Editing a nanobody against a MerR family transcriptional regulator from Bacteroidota

Target sequence: MNTNDLVPVTVLCMHYKIEMSFFYSLEEVGLINLESIEETKFIPSESIGEIEKIIRLQQDLNLNLEAIDVVFNLLNKVSVLQDELQSARNRLQIYERNEYI

Starting nanobody: DVQLQESGGGSVQAGGSLTLSCTASGLPLSLTIMGWYRQAPGKERELIATISSFRNIKYKDSVQGRFIITRDNTGDNTKSTVTLQMNRLKPEDTAVYYCNTRYALSGEETWGQGTRVTVSS

The site joins the target's Gly30–Asn33 loop to helical surfaces bearing Ile51, Ile54, Asp69 and Phe72. All three binder CDRs contact it. Numbering is sequential along each chain, without an antibody scheme. All structures, and all verdicts on whether binding rises, falls or holds, come from computation rather than measurement. Each variant is built on and compared with the running best.

1. The binder takes Leu31Pro in CDR1 and Phe54Tyr in CDR2. Its Leu31 touches target Leu31, Ile54 and Asp69, while its Phe54 lies among target Leu31, Ile32, Ile51 and Ile54. The pair is predicted to impair binding and is dropped. No reliable pose emerges. Proline may distort CDR1, or the tyrosine hydroxyl may suit its greasy surroundings poorly.

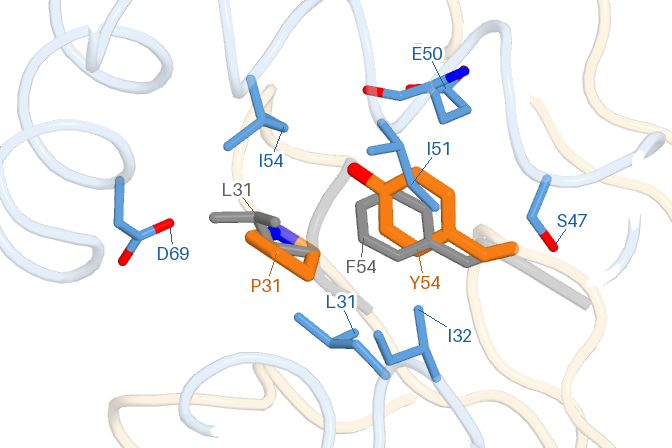
Phe54Tyr and Leu31Pro on the earlier pose near target Leu31, Ile51 and Ile54, with old side chains gray, new ones orange and target residues blue. Dashes in these pictures mark polar contacts in a single prediction; the text follows the consensus of the predictions, so the two can differ.

2. Leu31Gln comes with Asn56Ser and Leu105Phe. Binder Leu31 covers target Leu31 and Ile54, Asn56 hydrogen-bonds to the target loop's backbone, and Leu105 in CDR3 rests on target Val29 and Leu65. Predicted binding is impaired, so the starting design stays. The pose is uncertain, though a polar glutamine against hydrophobic residues is one plausible cost.

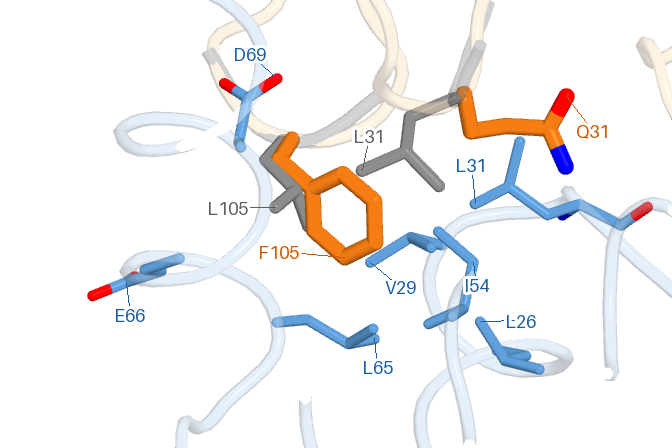
Leu105Phe and Leu31Gln on the earlier pose, near target Val29, Leu31, Ile54 and Leu65.

3. Pro28Thr and Thr32Tyr edit CDR1, where the proline leans on target Phe72 and the threonine grazes target Leu31. Binding is predicted to stay about the same, and neither edit is kept. Thr28 hydrogen-bonds to target Phe72 and Asn73, while Tyr32 finds no stable partner. Packing lost at binder Leu31 and Leu105 may offset the gains.

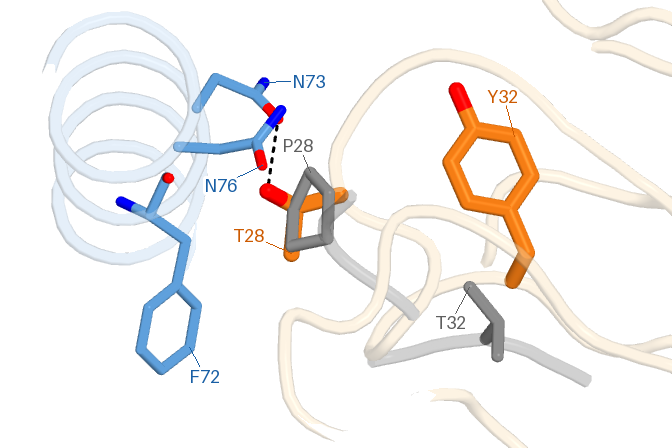
Pro28Thr and Thr32Tyr, with target Phe72, Asn73 and Asn76.

4. The edits are Ile33Asp, Phe54Tyr and Asn56Tyr. Binder Ile33 sits against target Gly30, Phe54 against target Ile51 and Ile54, and Asn56 along the target loop. Together they are predicted to impair binding severely and are discarded. The complex cannot be placed with confidence. Burying a charge or hydroxyl could be costly, but no edit can be singled out.

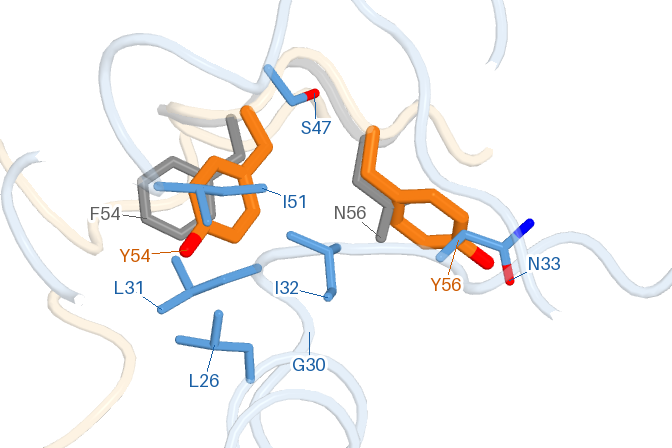
Phe54Tyr and Asn56Tyr on the earlier pose, near target Leu31, Ile32, Asn33 and Ile51.

5. Leu27Phe and Leu29Asp change CDR1. Binder Leu27 packs against target Asn76 and bonds to it through the backbone, whereas Leu29 has no stable contact. The variant is predicted to improve binding and becomes the running best. Phe27 only brushes target Asn76 and Asp29 has no steady partner, but binder Leu31 now reaches target Ile68 and Phe72. The benefit may be indirect, through a resettled loop.

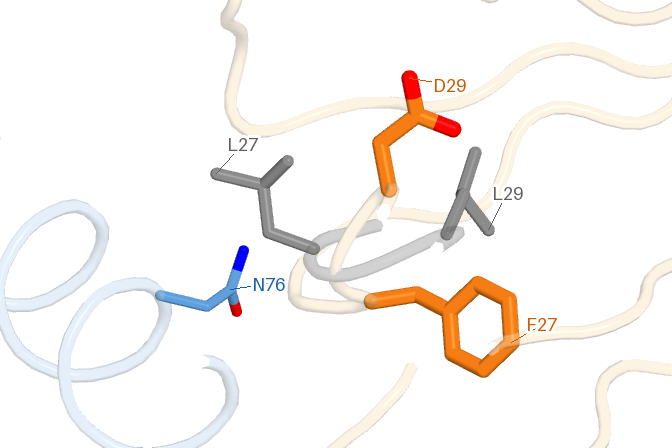
Leu27Phe and Leu29Asp, with target Asn76.

6. Leu31Phe, Phe54Leu and Asn56Phe come together. Binder Leu31 spans target Leu31, Ile54, Ile68 and Phe72, Phe54 lies by target Ile32 and Ile51, and Asn56 hydrogen-bonds to the target Gly30 backbone. The combination is predicted to improve binding and is carried forward. The pose shifts. Phe31 adds target Asn73 and a backbone hydrogen bond to Asp69, Leu54 meets target Phe72, and Phe56 stretches from the target loop to Ile43 and Ile51. Binder Asp29 now forms a salt bridge with target Lys77. Broader hydrophobic coverage and this charge pair probably share the credit.

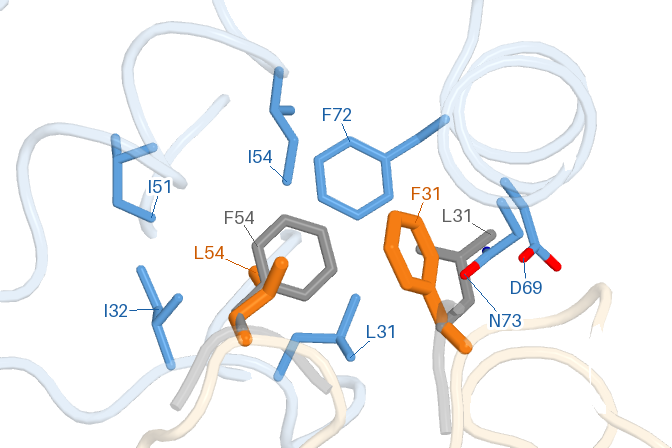
Leu31Phe and Phe54Leu, with the old binder laid onto the new pose, near target Leu31, Ile54, Asp69 and Phe72.

7. Ser52Gly and Ile57Met alter CDR2. The serine hydrogen-bonds to the backbone of target Leu31, and the isoleucine's backbone bonds to target Asn33. These edits are predicted to impair binding sharply and are left behind. No dependable pose results. Glycine removes the bonding hydroxyl and may loosen CDR2, though methionine could also contribute.

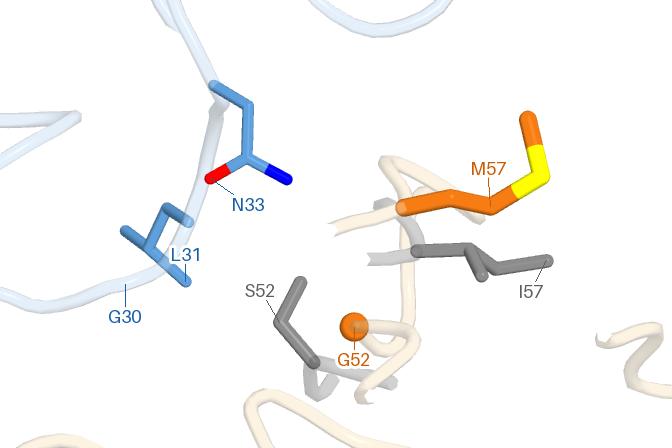
Ile57Met and Ser52Gly, with target Gly30, Leu31 and Asn33.

8. This variant combines Asp29Ser, Phe56His and Lys58Gly. Binder Asp29 pairs with target Lys77, Phe56 covers the target loop and Ile51, and Lys58 skims target Asn33. Predicted binding is heavily impaired, and the running best stands. The binder docks differently, with Ser29 at target Leu31 and Ile32, His56 faintly touching target Asp69 and Asn73, and Gly58 free. Losing both the salt bridge and the phenyl ring probably unseats it.

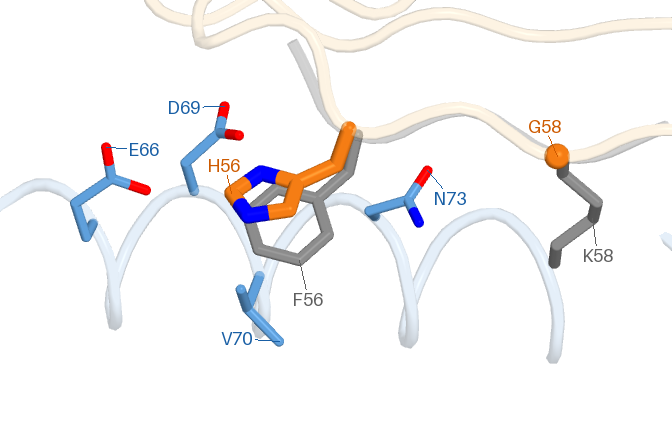
Phe56His and Lys58Gly, with the old binder laid onto the new pose, near target Asp69, Val70 and Asn73.

9. Ile33Val and Phe56Asn shorten the binder side chains that rest on target Gly30 and on the surface from target Leu31 to Ile51, respectively. The result is a large predicted impairment, and both edits are dropped. Val33 hardly reaches the target. Asn56 hydrogen-bonds to the target Asn33 backbone but gives up target Ile43 and Ile51, and the Asp29 salt bridge disappears. The new bond apparently cannot repay these losses.

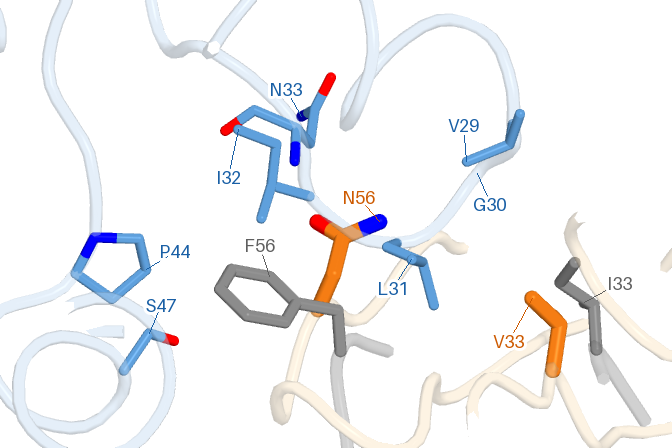
Phe56Asn and Ile33Val, with target Gly30, Leu31, Ile32 and Asn33.

10. Pro28Gln and Ile57His are applied. Binder Pro28 has no lasting contact by now, and Ile57 holds target Asn33 through its backbone. The pair is predicted to improve binding and joins the running best. Gln28 remains unengaged and His57 keeps the same backbone bond, so the contacts do not explain the gain.

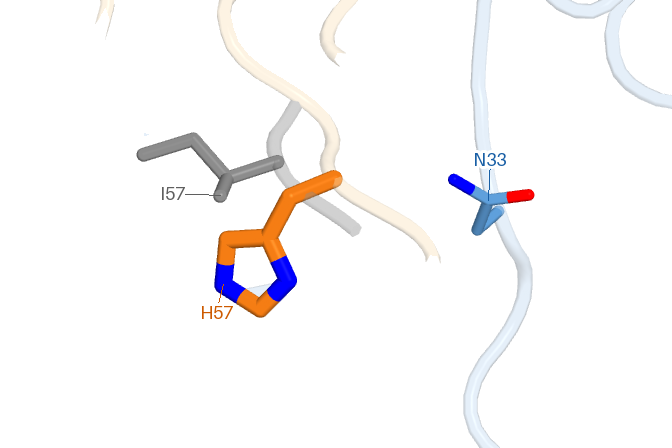
Ile57His, with target Asn33.

11. Ser30Asn, Phe56Gln and Ala104Ile touch every CDR. Binder Ser30 hydrogen-bonds to target Asp69, Phe56 lies over target Ile32, Ile43 and Ile51, and Ala104 meets target Val29. This set is predicted to impair binding greatly and is not kept. Its pose is unresolved. Glutamine may be too polar for the isoleucine surface, and the other edits may crowd their neighbors.

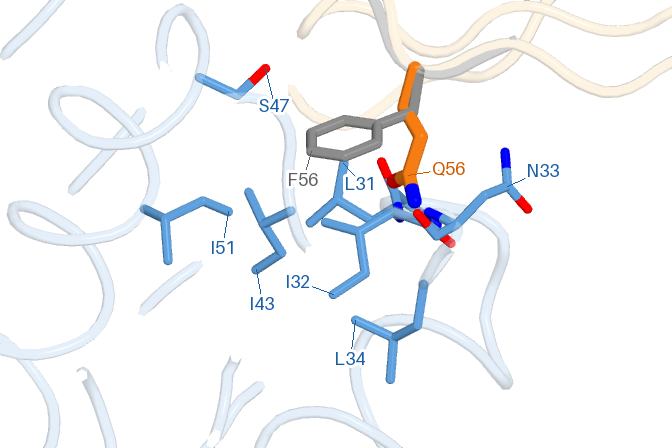
Phe56Gln on the earlier pose, near target Ile32, Ile43 and Ile51.

12. Asp29Ala, Ser30Gly and Phe56Met replace the binder residues facing target Lys77, Asp69 and the Ile43/Ile51 surface. Binding is predicted to be far weaker, leaving the running best unchanged. Ala29 contacts target Asn73 and Asn76 without a salt bridge, and Gly30 loses the hydrogen bond. Met56 keeps the target loop but misses Ile43 and Ile51, which suggests that hydrophobicity alone does not replace the ring.

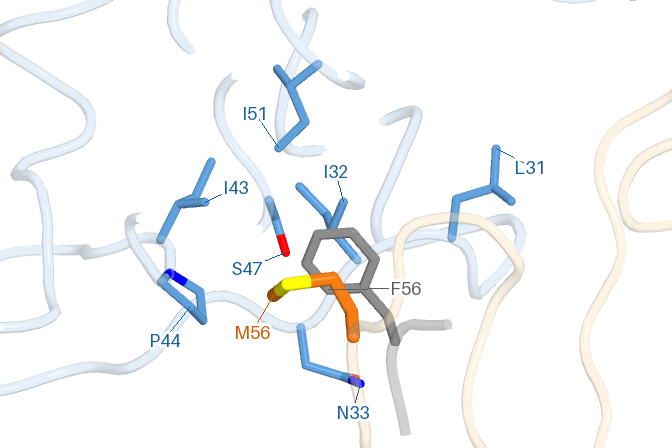
Phe56Met, with target Ile32, Ile43, Pro44 and Ile51.

13. Asp29Ser is paired with Phe31Thr. The aspartate binds target Lys77, and the phenylalanine lies against target Leu31, Ile68, Asp69, Phe72 and Asn73. The edits are predicted to impair binding substantially and are set aside. Both new hydroxyls bond to target Asp69, but contact with target Ile68, Phe72 and Lys77 is lost at these positions. Extra hydrogen bonds seem a poor trade for aromatic packing and a charge pair.

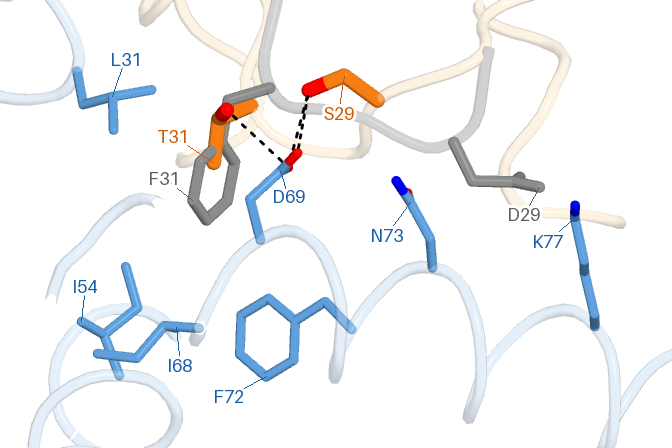
Phe31Thr and Asp29Ser, with target Ile68, Asp69, Phe72 and Lys77.

14. Asp29Phe and Ala104Ile enlarge the binder residues beside target Asn73 and Lys77 and beside target Val29. A steep predicted impairment follows, and neither is retained. Phe29 touches the same neighbors but cannot form a salt bridge. Ile104 adds target Leu31, while binder Leu105 loses target Val29. The missing charge, crowding in CDR3 or both may be responsible.

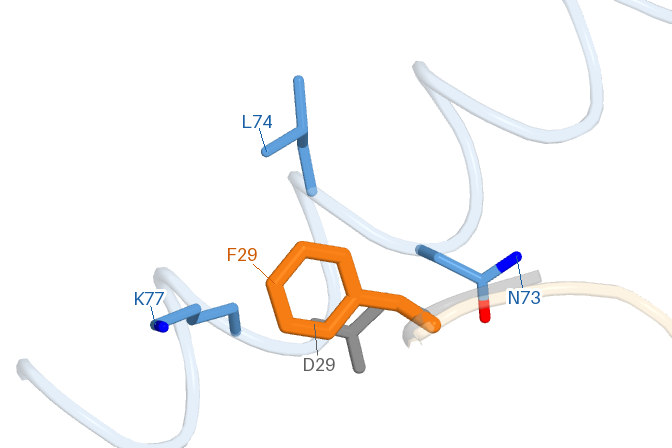
Asp29Phe, with target Asn73, Leu74 and Lys77.

15. Phe31Tyr and Phe56Leu change the binder rings that sit on target Ile68 and Phe72 and on target Ile43 and Ile51. The variant is predicted to impair binding markedly and is dropped. No trustworthy pose is found. The added hydroxyl may lack room or a partner, and leucine may cover too little surface.

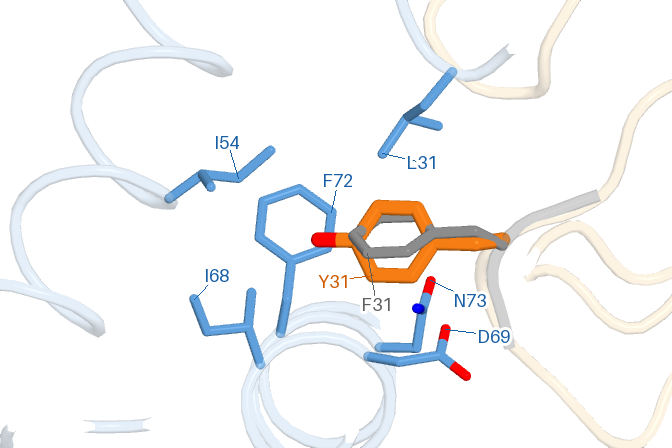
Phe31Tyr on the earlier pose, near target Leu31, Ile68, Asp69 and Phe72.

16. Phe56Trp and Ala104Leu add bulk where the binder meets target Ile32, Ile43 and Ile51, and target Val29. Predicted binding is badly impaired, so the running best holds. With no convincing pose to inspect, overfilling either spot is only a possible explanation.

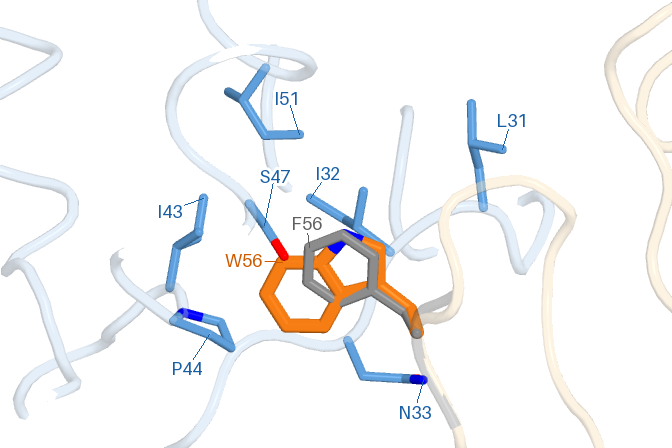
Phe56Trp on the earlier pose, near target Ile32, Ile43 and Ile51.

The overall best is variant 10, carrying Leu27Phe, Pro28Gln, Leu29Asp, Leu31Phe, Phe54Leu, Asn56Phe and Ile57His. Its interface is modelled with confidence, and it is predicted to bind far better than the starting design.

Final nanobody: DVQLQESGGGSVQAGGSLTLSCTASGFQDSFTIMGWYRQAPGKERELIATISSLRFHKYKDSVQGRFIITRDNTGDNTKSTVTLQMNRLKPEDTAVYYCNTRYALSGEETWGQGTRVTVSS

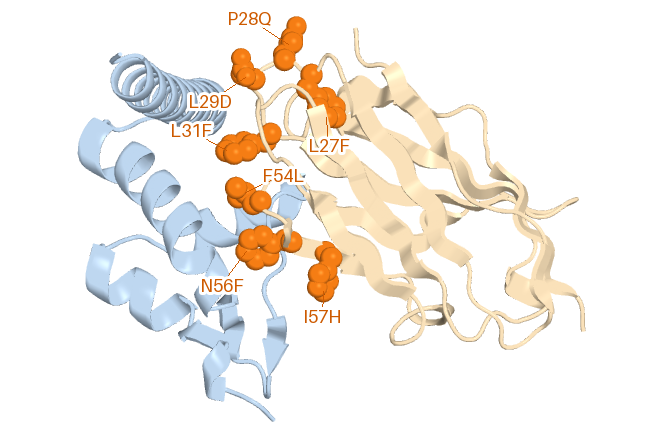
The final complex, with the target pale blue, the binder pale orange and side chains that differ from the start as orange spheres.

The predictions favor a fitted hydrophobic center with polar anchors around it, although every variant bundles edits, so individual preferences are inferences. The center is binder Phe31 against target Leu31, Ile68 and Phe72, Leu54 against target Ile54 and Phe72, and Phe56 across the target loop, Ile43 and Ile51. Binder Ile33 covers target Gly30, while a small Ala104 and Leu105 share target Val29. The anchors are an acid at binder position 29 for target Lys77, Ser30 for target Asp69, Ser52 for the target Leu31 backbone, and the position 57 backbone for target Asn33.

The predictions disfavor variants that remove the Asp29 charge or Ser52 hydroxyl, put proline or polar side chains at binder position 31, place tyrosine at 54, or enlarge Ala104. Once Phe56 is in place, every variant that replaces it, whether with something smaller, more polar or larger, is predicted to bind much more weakly.